Scientist: The surface this nanobody covers is mostly strands and loops, with hydrophobic side chains beside two glutamates and an arginine. It belongs to the sulfur carrier protein ThiS from Akkermansia.

The target sequence is MAAQNDIMLNGTPYELAEPCSVSRLLELLNMNGNPVVVEHNGAALLPQDFSQATVSPGDRVEIVSIVAGG

The starting nanobody is QVQLVESGGGLVQPGGSLRLSCAASGFTLSTYLTGWFRQDPGKEREFVAALSPSGRLPAYADSVKGRFTISRDNAKNTLYLQMNNPKPEDTAVYYCARTKPGSPSFGRGNIAYWGQGTQVTVSS

Colleague: All structures and outcomes here come from computation, not measurement. Numbering runs sequentially along each chain, without an antibody scheme.

Scientist: The first round puts leucine in place of the binder's Pro53, a CDR2 residue resting against target Asn10 and Glu62. Is this variant predicted to be a poorer binder than the start?

Colleague: No, about equivalent, so proline stays. Leucine still touches Asn10 and makes a backbone hydrogen bond to Glu62. Binder Ser54 trades a hydrogen bond to Glu62 for one to target Glu39, and binder Leu57 leaves target Val64. The gains and losses may cancel.

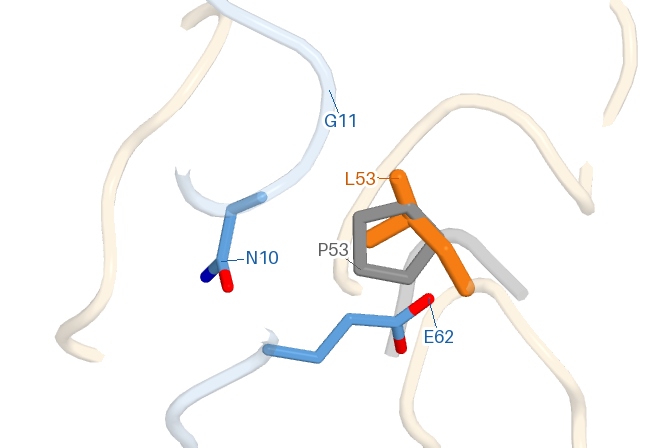
Leucine (orange) in place of Pro53 (gray), with target Asn10, Gly11 and Glu62 in blue. The close-ups each come from a single predicted structure, whose polar contacts are dashed; the text goes by what most predictions agree on, which may be fewer bonds.

Scientist: Binder Ser54 hydrogen-bonds to target Glu62 through both backbone and side chain. What's the computed verdict on arginine in its place?

Colleague: Favorable: stronger predicted binding, and the edit is carried forward. Arginine keeps only the backbone bond but lies against target Arg60 and Glu62, while binder Arg56 is no longer close to Arg60. The added packing may outweigh Arg54's own proximity to that positive charge.

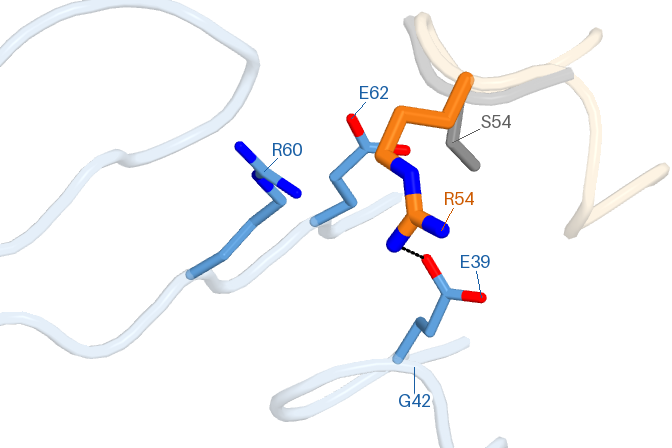
Arginine in place of Ser54, with target Glu39, Arg60 and Glu62.

Scientist: Binder Arg56 now forms a salt bridge with target Glu39 and a hydrogen bond to the backbone of target Gly42. Does phenylalanine in place of Arg56 weaken modelled binding?

Colleague: Yes, greatly, so arginine stays. No reliable pose emerges, but phenylalanine's side chain can supply neither the charge nor the hydrogen bond, which probably accounts for the loss.

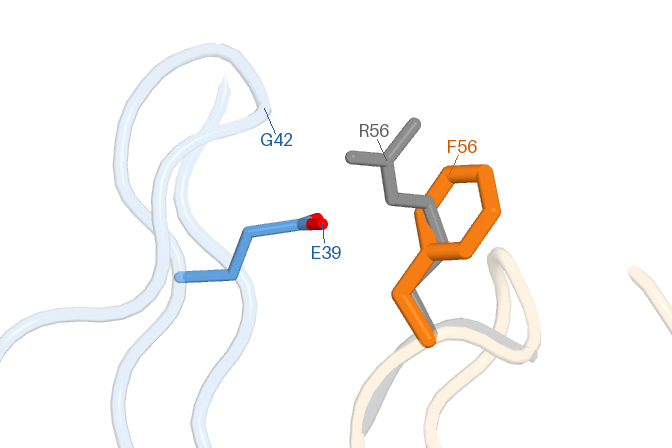
Phenylalanine in place of Arg56, with target Glu39 and Gly42.

Scientist: In CDR3, Pro104 touches target Met31 and Ile63 and pairs its backbone with that of target Ser65. Predict the consequence of tyrosine in place of Pro104.

Colleague: Probably weaker engagement, so the edit is dropped. Tyrosine keeps Met31 and the backbone bond and reaches target Leu9, Asn10 and Leu29. However, it loses Ile63, and binder Gly102 loses its hydrogen bond to target Thr12. The ring may be too bulky to settle into this hydrophobic patch.

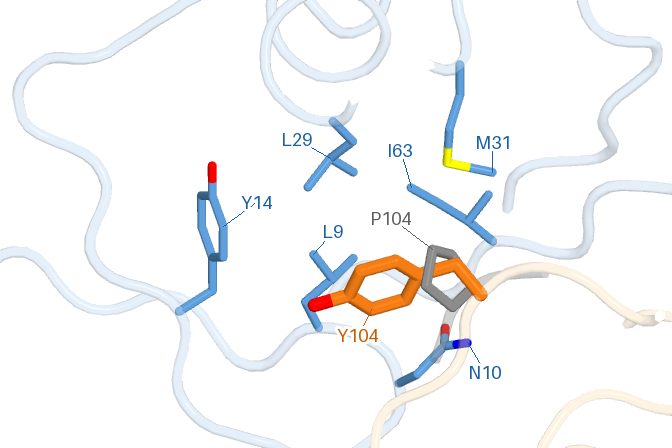
Tyrosine in place of Pro104, with target Leu9, Leu29, Met31 and Ile63.

Scientist: Leu57 in CDR2 lies along target Val37, Val38 and Glu39. With tyrosine in its place, do you expect a poorer binder than the running best?

Colleague: Yes, a far poorer one in the prediction, and leucine stays. The complex cannot be placed with confidence. Perhaps this strand leaves too little room for a long, rigid ring.

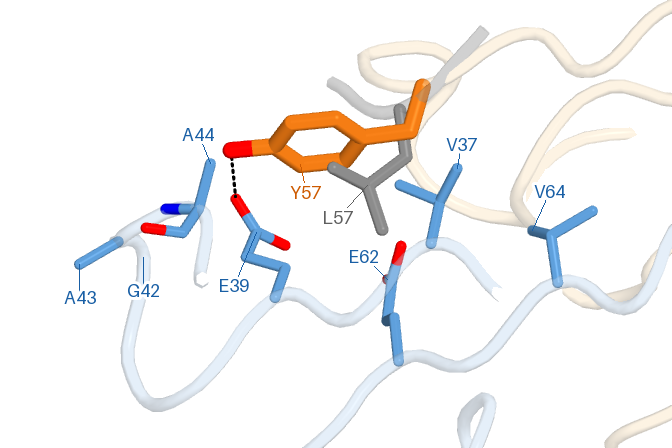
Tyrosine in place of Leu57, with target Val37, Glu39, Glu62 and Val64.

Scientist: Phe106 in CDR3 shares a backbone hydrogen bond with target Ser65. What's the verdict on histidine in place of Phe106?

Colleague: Unfavorable: weaker predicted binding, so phenylalanine remains. There is no dependable pose, and the old contact doesn't explain the result, since histidine could make the same backbone bond.

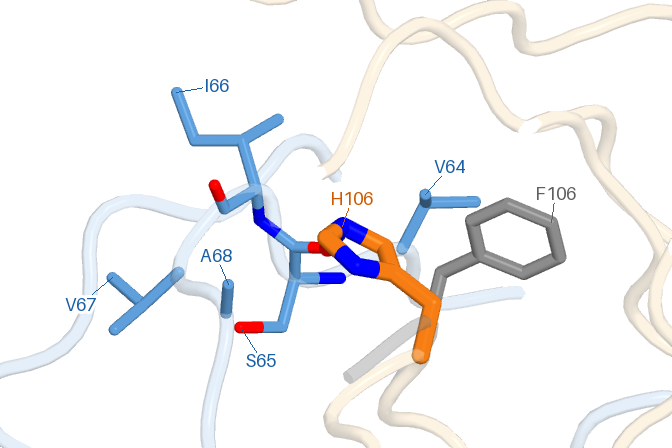
Histidine in place of Phe106, with target Val64, Ser65, Ile66 and Val67.

Scientist: Binder Arg54 leans on target Arg60 and Glu62, with its backbone bonded to the latter. Does tryptophan in place of Arg54 weaken predicted binding?

Colleague: Yes, by a wide margin, and arginine is kept. The geometry is uncertain, but a broad, neutral ring plausibly suits this charged surface less than a flexible, positive chain does.

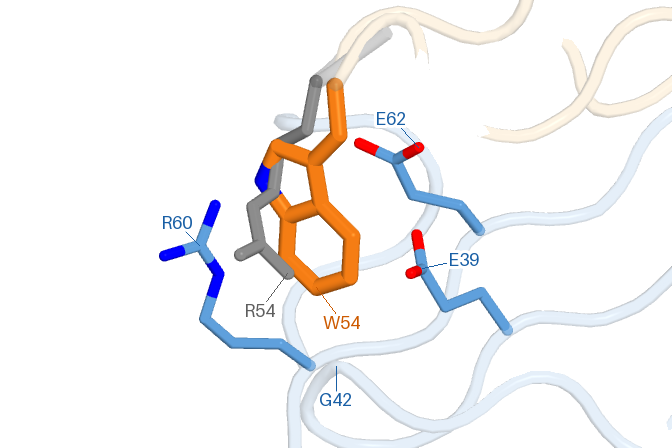
Tryptophan in place of Arg54, with target Glu39, Arg60 and Glu62.

Scientist: Ser105 in CDR3 only grazes target Ser65 and Val67. Predict what lysine in its place does to engagement.

Colleague: Probably no real change, so serine stays. Lysine rests against target Met31 and Val67, but any gain from its carbon chain may be offset by bringing a charge near hydrophobic groups.

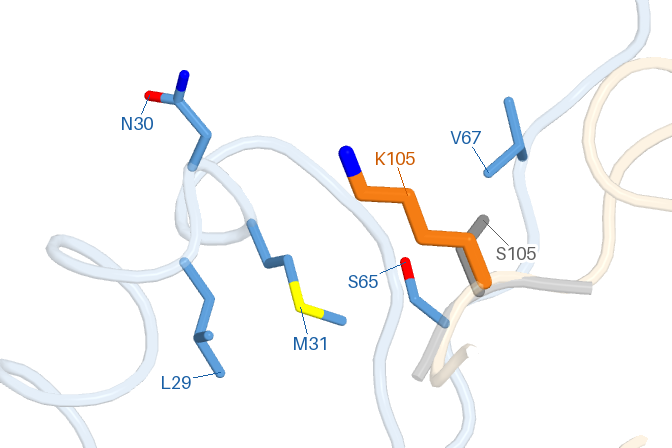
Lysine in place of Ser105, with target Met31, Ser65 and Val67.

Scientist: Arg108, also in CDR3, just brushes target Gly69. Does histidine in place of Arg108 make a poorer binder in the model?

Colleague: No, an equivalent one is predicted, and the running best stands. Histidine has no lasting contact with the target, and there was probably little to lose.

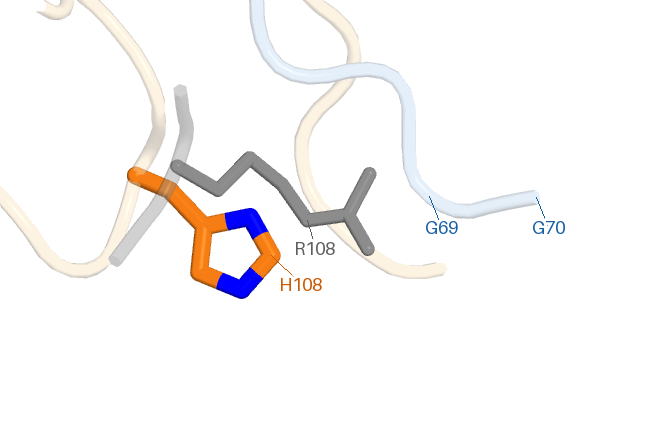
Histidine in place of Arg108, with target Gly69 and Gly70.

Scientist: This round puts isoleucine in place of binder Pro104, which contacts target Met31, Ile63 and the Ser65 backbone. What's the verdict?

Colleague: Indifferent: no real change in computed binding, so the edit isn't adopted. Isoleucine preserves those contacts and adds target Leu9, Asn10 and Leu29. The contacts alone don't explain why the wider coverage brings no gain.

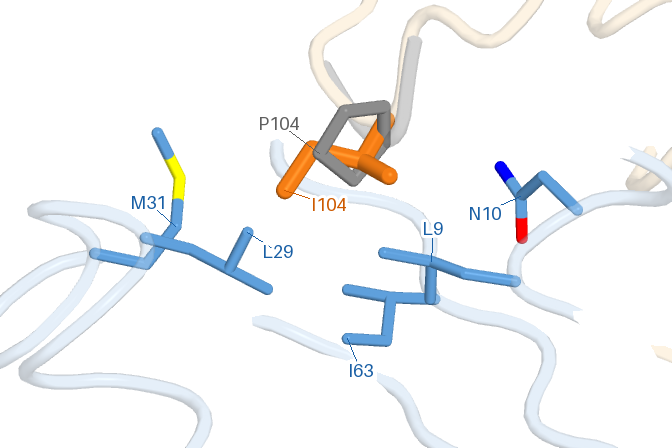
Isoleucine in place of Pro104, with target Leu9, Asn10, Leu29, Met31 and Ile63.

Scientist: Does serine in place of binder Arg108, with its faint touch on target Gly69, weaken predicted binding?

Colleague: No, it looks unaffected, and arginine stays. Serine finds no stable partner on the target. With such different side chains faring alike, this position seems peripheral.

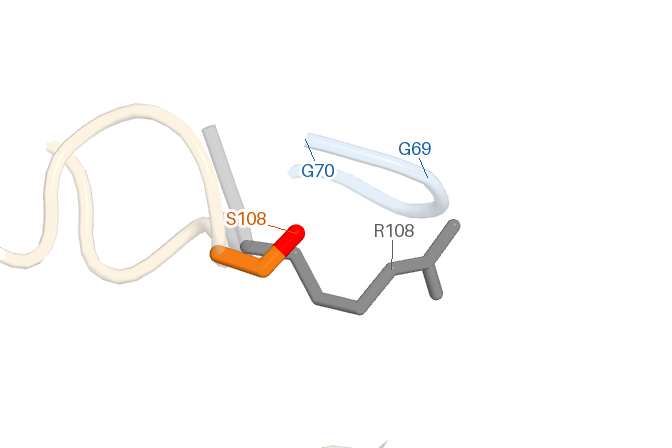
Serine in place of Arg108, with target Gly69 and Gly70.

Scientist: Predict the consequence of histidine in place of binder Leu57, which covers the target strand from Val37 to Glu39.

Colleague: Probably much weaker engagement, so leucine is retained. No trustworthy pose results. Histidine and tyrosine both bring flat rings with polar groups, which suggests this spot prefers an aliphatic side chain.

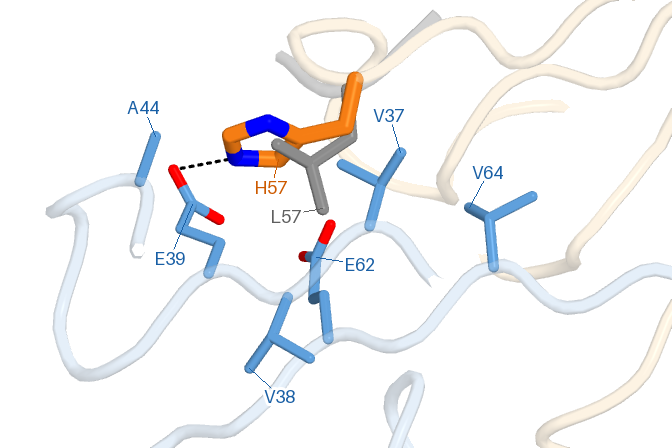
Histidine in place of Leu57, with target Val37, Val38 and Glu39.

Scientist: Pro101 in CDR3 hardly reaches target Thr12. Is the variant with leucine in its place expected to be a poorer binder than the running best?

Colleague: No, it is predicted to be better, and it becomes the running best. Leucine sits against Thr12, although binder Gly102 loses its backbone hydrogen bond to that residue. Packing by the longer side chain may more than repay the loss.

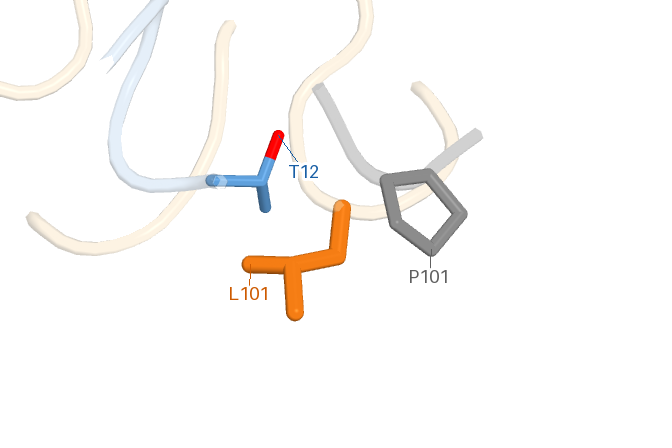
Leucine in place of Pro101, with target Thr12.

Scientist: Binder Ser105 now skims target Met31, Ser65 and Val67. What's the verdict on valine in place of Ser105?

Colleague: Unfavorable: weaker modelled binding, so serine remains. Valine does meet Val67, so the contacts offer no clear reason. Since lysine was tolerated earlier, branching close to the backbone might be the difficulty.

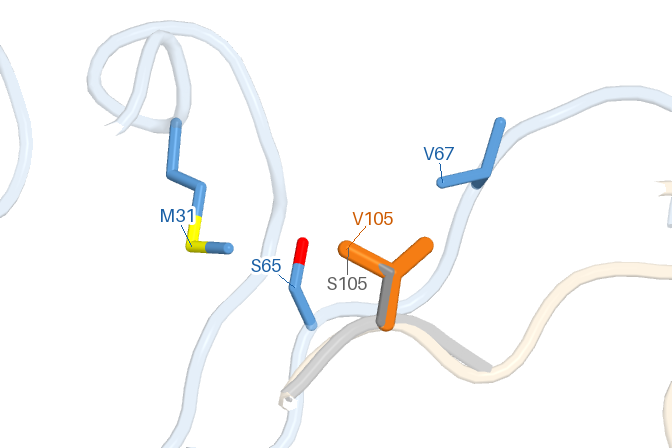
Valine in place of Ser105, with target Met31, Ser65 and Val67.

Scientist: In the running best, binder Arg54 shows a salt bridge to target Glu39 as well as its contacts with Arg60 and Glu62. Does histidine in its place weaken predicted binding?

Colleague: Yes, severely, and arginine stays. Histidine touches and hydrogen-bonds to Glu62, and binder Ala59 gains contact with target Val64, but the salt bridge and the Arg60 packing disappear. Together with the serine and tryptophan results, that points to a need for reach and positive charge.

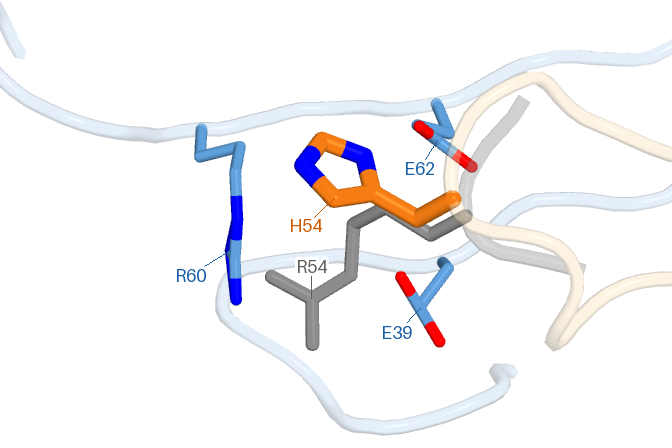
Histidine in place of Arg54, with target Glu39, Arg60 and Glu62.

Scientist: Predict the effect of lysine in place of binder Pro53, which sits against target Asn10 and Glu62.

Colleague: Probably far weaker engagement, so proline is kept. The model settles on no convincing pose. Leucine was tolerated earlier, so lysine's length or its charge beside binder Arg54 is a likelier cause than losing the proline ring.

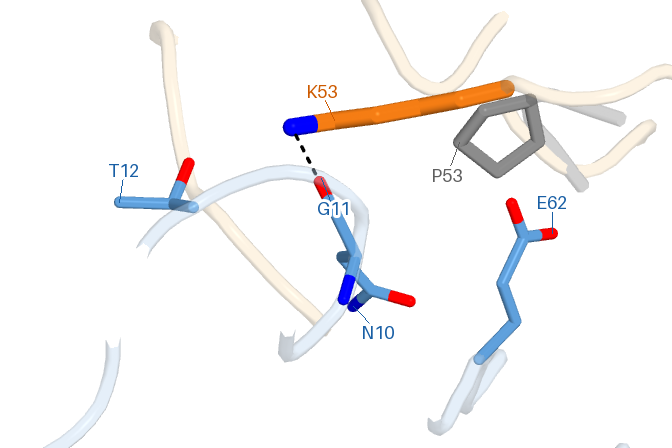
Lysine in place of Pro53, with target Asn10, Gly11, Thr12 and Glu62.

Scientist: Binder Pro104 still meets target Met31, Ile63 and the Ser65 backbone. With isoleucine in its place, is the predicted binder poorer than the current running best?

Colleague: No, it is computed to be better, and the edit is kept. As before, isoleucine holds those contacts and adds target Leu9, Asn10 and Leu29. Unlike tyrosine, it spans the patch without giving up Ile63. The only sequence difference from its neutral round is binder Leu101, so replacing that proline may let the loop seat isoleucine more comfortably.

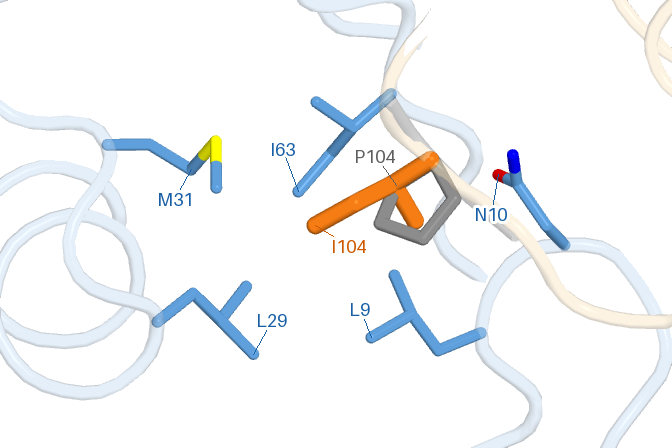
Isoleucine in place of Pro104, with target Leu9, Asn10, Leu29, Met31 and Ile63.

Scientist: Which design is best overall?

Colleague: The one with arginine in place of Ser54, leucine in place of Pro101 and isoleucine in place of Pro104. It is predicted to bind far better than the start, with moderate confidence in the modelled interface.

Its sequence is QVQLVESGGGLVQPGGSLRLSCAASGFTLSTYLTGWFRQDPGKEREFVAALSPRGRLPAYADSVKGRFTISRDNAKNTLYLQMNNPKPEDTAVYYCARTKLGSISFGRGNIAYWGQGTQVTVSS

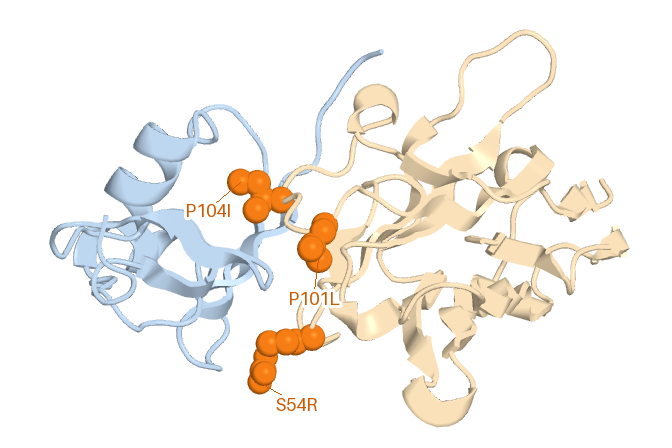
The final complex, with the target pale blue, the binder pale orange and the side chains that differ from the start as orange spheres.

Scientist: So what does this target want from a binder?

Colleague: In CDR2, the predictions favor long, positive side chains at 54 and 56, where both arginines form salt bridges with target Glu39. They also favor an aliphatic leucine at 57 against the target strand and a nonpolar residue at 53.

In CDR3, they favor leucine at 101 on target Thr12 together with isoleucine at 104 across target Leu9, Leu29, Met31 and Ile63, while the backbones of binder 104 and 106 bond to target Ser65. Position 105 does well with serine, and 108 tolerates the edits tried. Binder Leu33, Phe47 and Ser52 meet target Val64, Ile66 and Glu62 respectively, though no round tests them.

The predictions argue against aromatic rings at binder 54, 56 and 57, lysine at 53, tyrosine at 104, valine at 105 and histidine at 106. They also suggest that extra contact alone is not enough, and that a neutral edit can deserve another try once a nearby residue has changed.